Substitutions in a minibinder against a KTSC domain-containing protein

The target was a KTSC domain-containing protein from Bacteroidota.

Target sequence: MYTLEDFRVMPFEKKCDVITFSGNYLSQRTLSDCKVFLYFTDGFFIEVFYSPRYQKVLMINAFEKTLGLEPYLDRISLADLGV

Starting binder sequence: MRRSREFYLRAYEEFLREYGDKRAAFRAFARYAKEKLAERGIDLYDAASDDDLDEEVIDFILIVAILFSMQ

Here is the predicted structure of the unmutated complex.
């Protein structure tokens, strides 16, 4: 079980492990040239920024405030959030 | 862990056992996974332009990114 603060300081490989084994896929969006994949895990959300052009993950962001969900509101099933 | 993520991780582990070299196993895995997606009518490069990628494609992308970072 990881806090948001614990996750934010993890090296990239460990962040990927958390997403792989504990991440629950919720939604996706497009931002410029990137695909952004949204996951939920123990109390916080994770965004994976993927570049199709470079075929690599550019960034992993994490947040816990529901304001961060605004870009996804048309796509997210409320049942997946336990609401 | 999702079923499709488990599927791709298991496939990579079999290639790793066969080749014994991470770079060779990753190349073989990437070729295999691309072929499997194509059998379902999914082209990874065309999928990148879609608004809603299939979850299996997303799981493949995630596993590839993880394995790439481990080279």
């Amino acid at each position: 079980m990881y806090t948001l603060e614990d996750f934010r300081v993890m090296p990239f490989e460990k962040k990927c492990d958390v997403i792989t084994f504990s991440g629950n896929y919720l939604s996706q969006r497009t931002l410029s040239d990137c695909k952004v994949f949204l996951y939920f895990t123990d109390g916080f959300f994770i965004e994976v920024f993927y570049s199709p052009r470079y075929q690599k993950v550019l960034m992993i962001n994490a947040f816990e405030k529901t304001l961060g969900l605004e870009p996804y509101l048309d796509r997210i099933s409320l049942a997946d959030l336990g609401v | 862990m999702r079923r499709s993520r488990e599927f791709y991780l298991r496939a990579y582990e079999e290639f790793l056992r066969e080749y014994g070299d991470k770079r060779a196993a990753f190349r073989a895995f990437a070729r295999y996974a691309k072929e499997k997606l194509a059998e379902r009518g999914i082209d990874l490069y065309d999928a990148a332009s879609d608004d809603d990628l299939d979850e299996e494609v997303i799981d493949f992308i995630l596993i590839v990114a993880i394995l790439f970072s481990m080279q």

All structures, and all verdicts on whether a substitution strengthened, weakened or maintained binding, were computed rather than measured.

The first round put proline in place of the binder's Asp51, a loop residue that only grazed the target's Gln28, Lys35 and Arg75. The variant ranked far below the starting design, which remained the running best. It could not be placed reliably on the target. Proline restricts the backbone and may have disturbed the loop, but there were no contacts from which to judge.

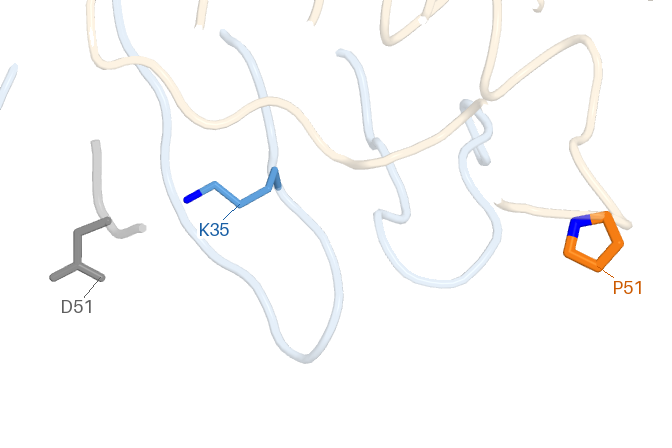
Proline in place of binder Asp51, overlaid on the earlier pose near target Lys35, with the old side chain gray, the new one orange and the target's residues blue. Dashes in these pictures mark polar contacts in a single prediction; the text follows the consensus of the predictions, so the two can differ.

Round two tried arginine in place of Leu53, a loop residue that lay against the target's Lys35 and Phe37 and made a backbone hydrogen bond to its Gln28. Predicted binding was far weaker, and no dependable pose emerged. Arginine probably suited the aromatic ring less well than leucine did, and it would have brought positive charge close to a lysine.

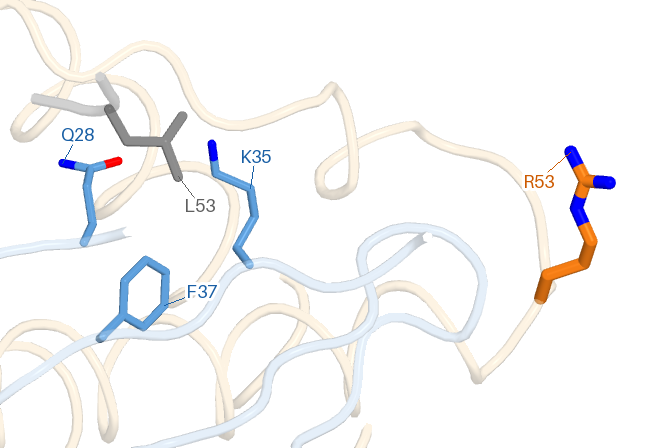
Arginine in place of binder Leu53, overlaid on the earlier pose, with target Gln28, Lys35 and Phe37.

In round three, arginine took the place of Phe68, which sat in the binder's fourth helix without any lasting target contact. This design ranked higher and became the running best. Arg68 hydrogen-bonded to the backbone of target Gln55 and rested against that residue and Lys56. The gain could have come from these contacts or from removing a large hydrophobic ring that had no partner on the target.

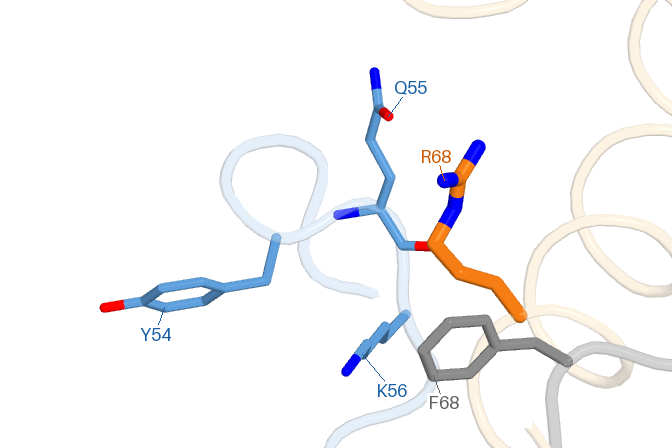
Arginine in place of binder Phe68, with target Tyr54, Gln55 and Lys56.

With Arg68 carried forward, round four put valine in place of Glu55, a fourth-helix residue lying against target Tyr25. The variant ranked worse and was dropped. Valine still met Tyr25, and binder Met1 gained contact with target Phe21, so the contacts did not explain the decline. The position may have preferred glutamate's charge or its greater tendency to form a helix.

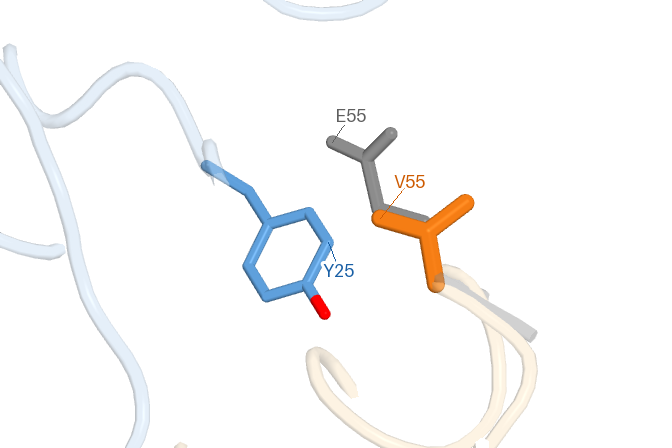
Valine in place of binder Glu55, beside target Tyr25.

Round five introduced glutamate in place of Ala48, which sat in the third helix against target Pro52. The design ranked far lower than the running best and had no convincing bound arrangement. A space that suited alanine's methyl group probably could not accommodate a longer, charged side chain.

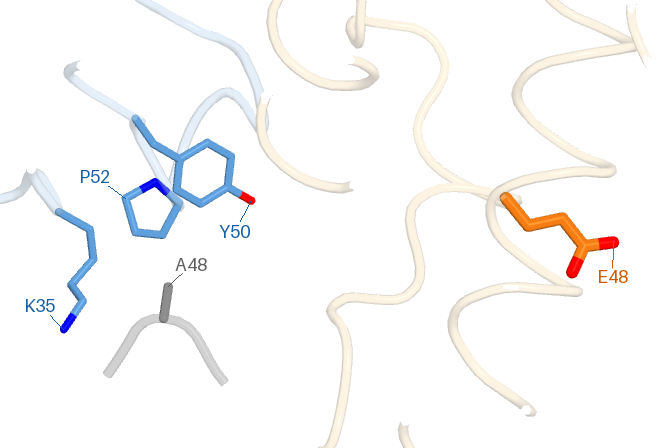
Glutamate in place of binder Ala48, overlaid on the earlier pose, with target Lys35, Tyr50 and Pro52.

Round six put glycine in place of Arg68, whose side chain touched the target's Gln55 and Lys56 and hydrogen-bonded to the Gln55 backbone. Predicted binding was essentially unchanged, and the running best kept arginine. Glycine hardly reached either residue. Elsewhere, binder Met1 met target Thr20 and Phe21, binder Leu62 met target Ile19, and binder Glu6 and Leu9 parted from Phe21. Since arginine's contacts seemed dispensable, the earlier gain probably owed more to losing phenylalanine.

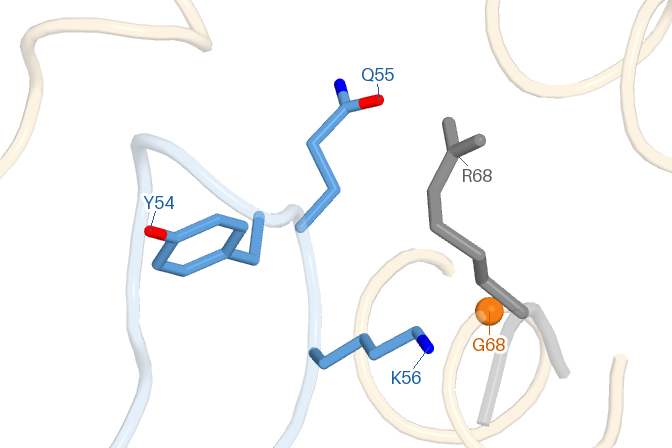
Glycine in place of binder Arg68, with target Tyr54, Gln55 and Lys56.

The substitution in round seven was alanine in place of Arg5. This first-helix arginine leaned on target Thr20 and hydrogen-bonded to the target backbone at Thr20 and Gly23. The variant ranked lower. Ala5 only brushed Thr20, and binder Glu6 lost contact with target Phe21. Binder Arg2 formed hydrogen bonds to the backbone of target Ile19 and Gly23, which apparently did not fully compensate.

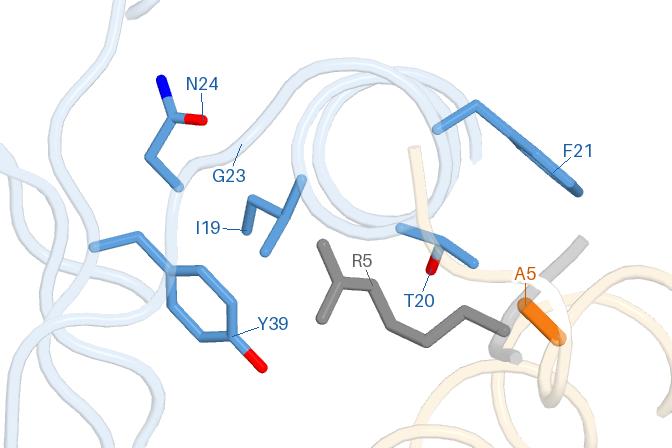
Alanine in place of binder Arg5, with target residues including Ile19, Thr20, Phe21 and Gly23.

Round eight put proline in place of Asp51 in the design carrying Arg68. Here the loop aspartate hydrogen-bonded to target Thr30 and made a backbone hydrogen bond to target Arg75. Predicted binding was stronger, and the variant became the running best. Pro51 kept the bond to Arg75 but not the one to Thr30, while binder Leu9 gained contact with target Thr20.

Proline may have steadied a useful loop shape, yet the same substitution had ranked far lower in round one, when the binder differed only at position 68. Any benefit of a stiffer loop therefore seemed to depend on the rest of the binder, in a way the contacts did not reveal.

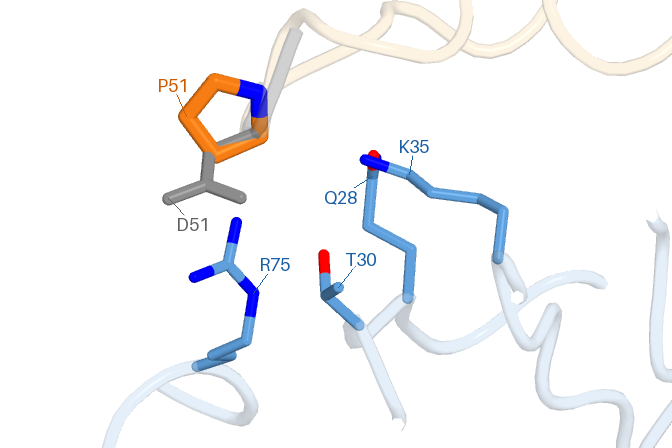
Proline in place of binder Asp51, with target Gln28, Thr30, Lys35 and Arg75.

Round nine, built on Pro51 and Arg68, tried lysine in place of Ile61, a fourth-helix residue nestled against the target's Phe37 and Tyr50. The result ranked far worse, and its position on the target was uncertain. The likely cost was burying a charge against aromatic side chains that could not replace the water around it.

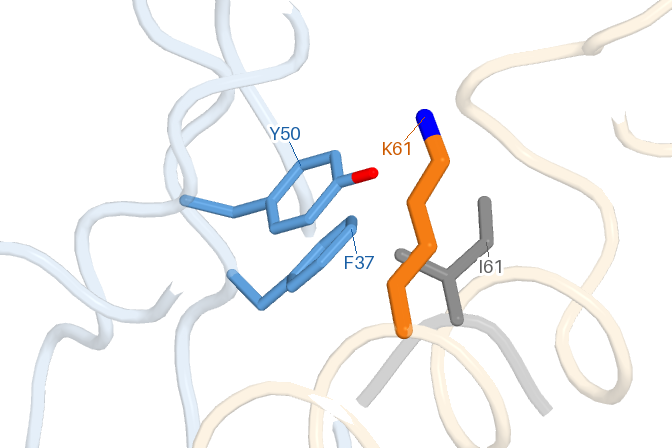
Lysine in place of binder Ile61, overlaid on the earlier pose, with target Phe37 and Tyr50.

In round ten, leucine stood in place of Asp52, a loop residue that formed a salt bridge with target Arg75. Predicted binding weakened. Leucine lay against target Gln28 instead, and binder Leu53 gained contact with target Phe37. However, binder Pro51 lost its backbone bond to Arg75, and binder Leu9 left target Thr20. The added packing apparently counted for less than the loop's polar attachment to Arg75.

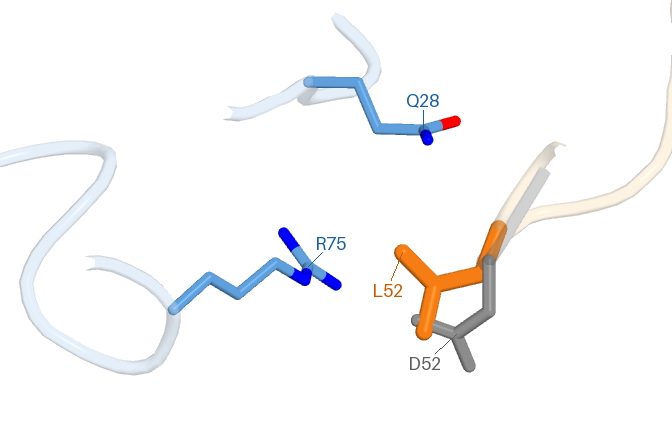
Leucine in place of binder Asp52, with target Gln28 and Arg75.

Round eleven put leucine in place of Phe60, a fourth-helix residue with no consistent target contact. The design ranked far higher and took over as the running best. Leu60 made no consistent contact either, and the only other change was that binder Glu6 parted from target Phe21, so the interface offered no explanation. Leucine may have fitted the binder's own fold better.

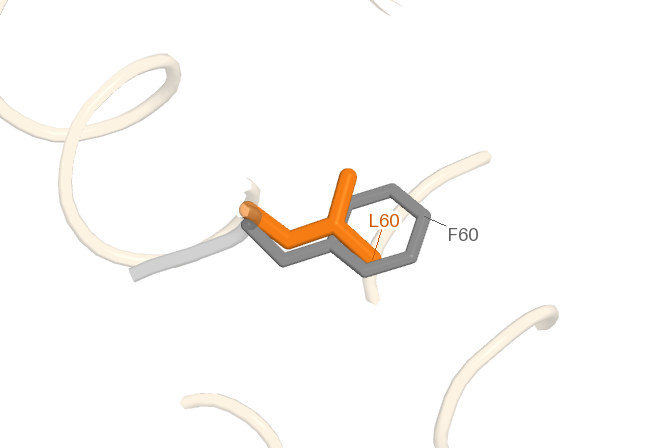
Leucine in place of binder Phe60, with no target residue near enough to be drawn.

The running best now held Pro51, Leu60 and Arg68. Round twelve tried lysine in place of Arg5, which in this design touched target Thr20 and hydrogen-bonded to the backbone of Ile19, Thr20 and Gly23. Predicted binding was far weaker. Lysine kept the interactions with Ile19 and Thr20 but lost the bond to Gly23. Positive charge alone seemed insufficient, perhaps because arginine's broad guanidinium group can bridge backbone carbonyls at the end of a helix more fully than lysine's amino group.

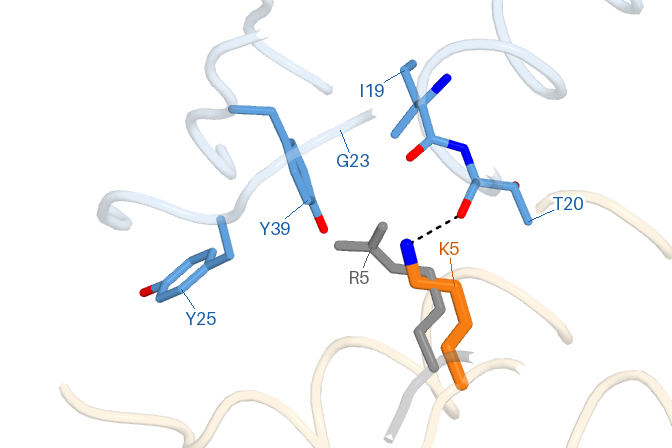
Lysine in place of binder Arg5, with target residues including Ile19, Thr20 and Gly23.

Round thirteen introduced tyrosine in place of Glu55, the fourth-helix neighbor of target Tyr25. This variant ranked far lower. The new ring still lay against Tyr25, leaving the loss unexplained by contacts. Both valine and tyrosine had removed a negative charge, which suggested that glutamate contributed through electrostatics or helix stability.

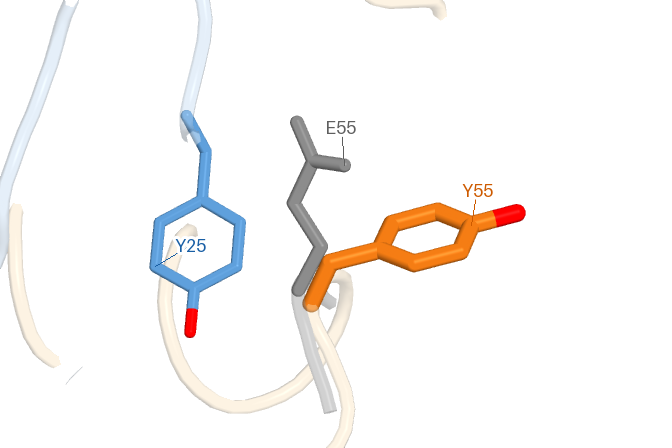
Tyrosine in place of binder Glu55, beside target Tyr25.

Lysine in place of Leu9 followed in round fourteen. From the first helix, the leucine had rested on the target's Thr20 and Phe21. The design ranked worse than the running best. Lysine reached the same residues, but its flexible, charged side chain probably covered them less effectively than a compact hydrocarbon did.

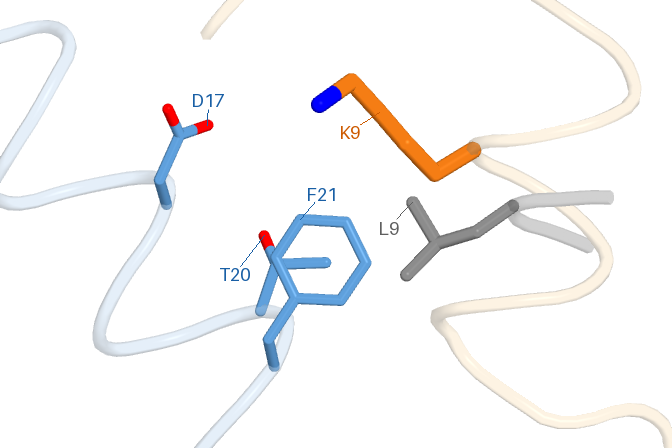
Lysine in place of binder Leu9, with target Asp17, Thr20 and Phe21.

Round fifteen put phenylalanine in place of Arg68, which lay against target Gln55 and hydrogen-bonded to its backbone. Predicted binding became far weaker. The ring touched target Lys56 instead, binder Ala48 lost contact with target Tyr50, and binder Met1 met target Phe21. Because glycine had been tolerated here in an earlier design, a poor fit of phenylalanine was a likelier cause than the missing hydrogen bond alone.

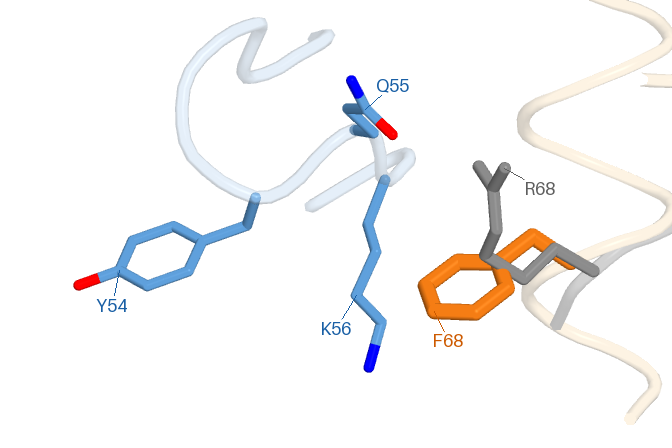
Phenylalanine in place of binder Arg68, with target Tyr54, Gln55 and Lys56.

In round sixteen, valine took the place of Ile61, which in the running best reached from the fourth helix to target Tyr50. The variant ranked far worse, although valine still touched that ring. Valine is shorter by just a methylene group, so this result and the one for lysine suggested a need for both hydrophobic character and enough bulk to fill the space.

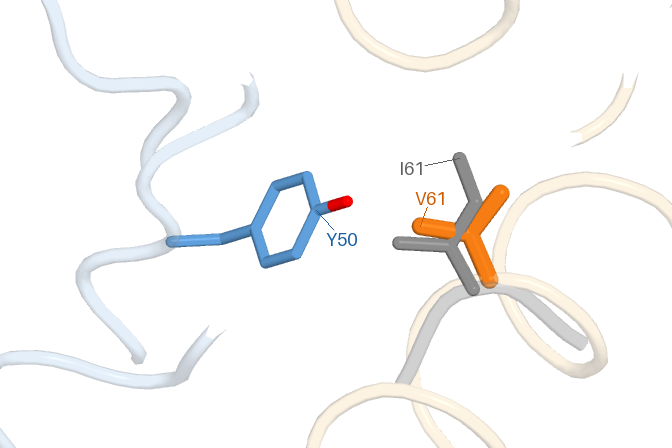
Valine in place of binder Ile61, beside target Tyr50.

Round seventeen tried tyrosine in place of Leu62, a fourth-helix residue in only faint contact with the target's Tyr39, Val48 and Val57. It ranked lower. Tyrosine pressed against target Ile19 and Val48 and hydrogen-bonded to Thr20 and the backbone of Cys16. The binder's Arg5, Glu6 and Met70 gained contacts with the target's Tyr39, Phe21 and Phe12, respectively, while binder Leu9 lost target Thr20. The richer contacts did not account for the outcome; crowding or the burial of a hydroxyl may have outweighed them.

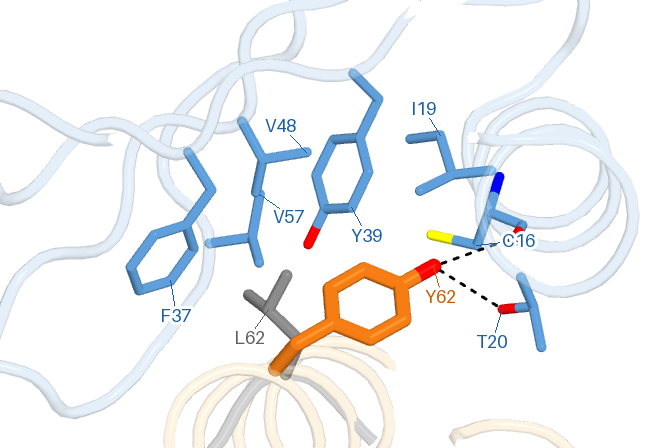
Tyrosine in place of binder Leu62, with target residues including Cys16, Ile19, Thr20 and Val48.

Round eighteen put glutamine in place of Ala65, which sat in the fourth helix against the target's Tyr50 and Lys56. The design ranked far below the running best, and no trustworthy complex was predicted. As at position 48, a longer polar side chain probably lacked room where the proteins approached closely.

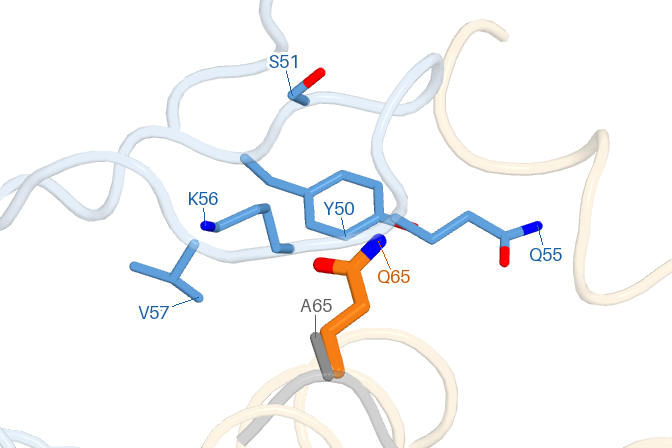
Glutamine in place of binder Ala65, overlaid on the earlier pose, with target residues including Tyr50, Lys56 and Val57.

The best design overall was that of round eleven, with proline in place of Asp51, leucine in place of Phe60 and arginine in place of Phe68. It ranked far higher than the start, and its interface was predicted with confidence.

Final binder sequence: MRRSREFYLRAYEEFLREYGDKRAAFRAFARYAKEKLAERGIDLYDAASDPDLDEEVIDLILIVAILRSMQ

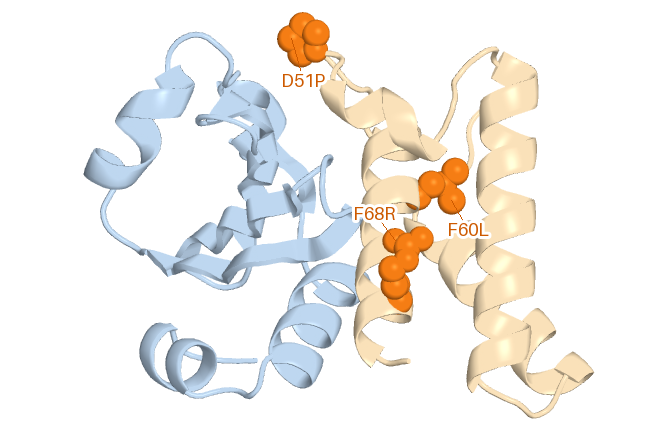
The whole final complex, with the target pale blue, the binder pale orange and the substituted side chains Pro51, Leu60 and Arg68 as orange spheres.

The predictions favored a binder that met this target's aromatic surface with closely fitting hydrophobic side chains: isoleucine at position 61 against target Tyr50, leucine at 9 against target Thr20 and Phe21, and leucine at 53 in the loop. They favored small alanines at 48 and 65, also beside Tyr50. The preferred polar residues were arginine at 5 for the target backbone at Ile19, Thr20 and Gly23, aspartate at 52 for target Arg75, and glutamate at 55 beside target Tyr25. The binder's Tyr45, Asp50, Ile58, Ile66 and Met70 also lined the interface but were never varied.

Leucine was favored over phenylalanine at binder position 60, away from the target, and proline at 51 only once arginine had replaced Phe68. The predictions counted against phenylalanine at 68, positive charge at 9, 53 or 61, a smaller side chain at 61, longer polar ones at 48 or 65, and tyrosine at 62 despite its added contacts.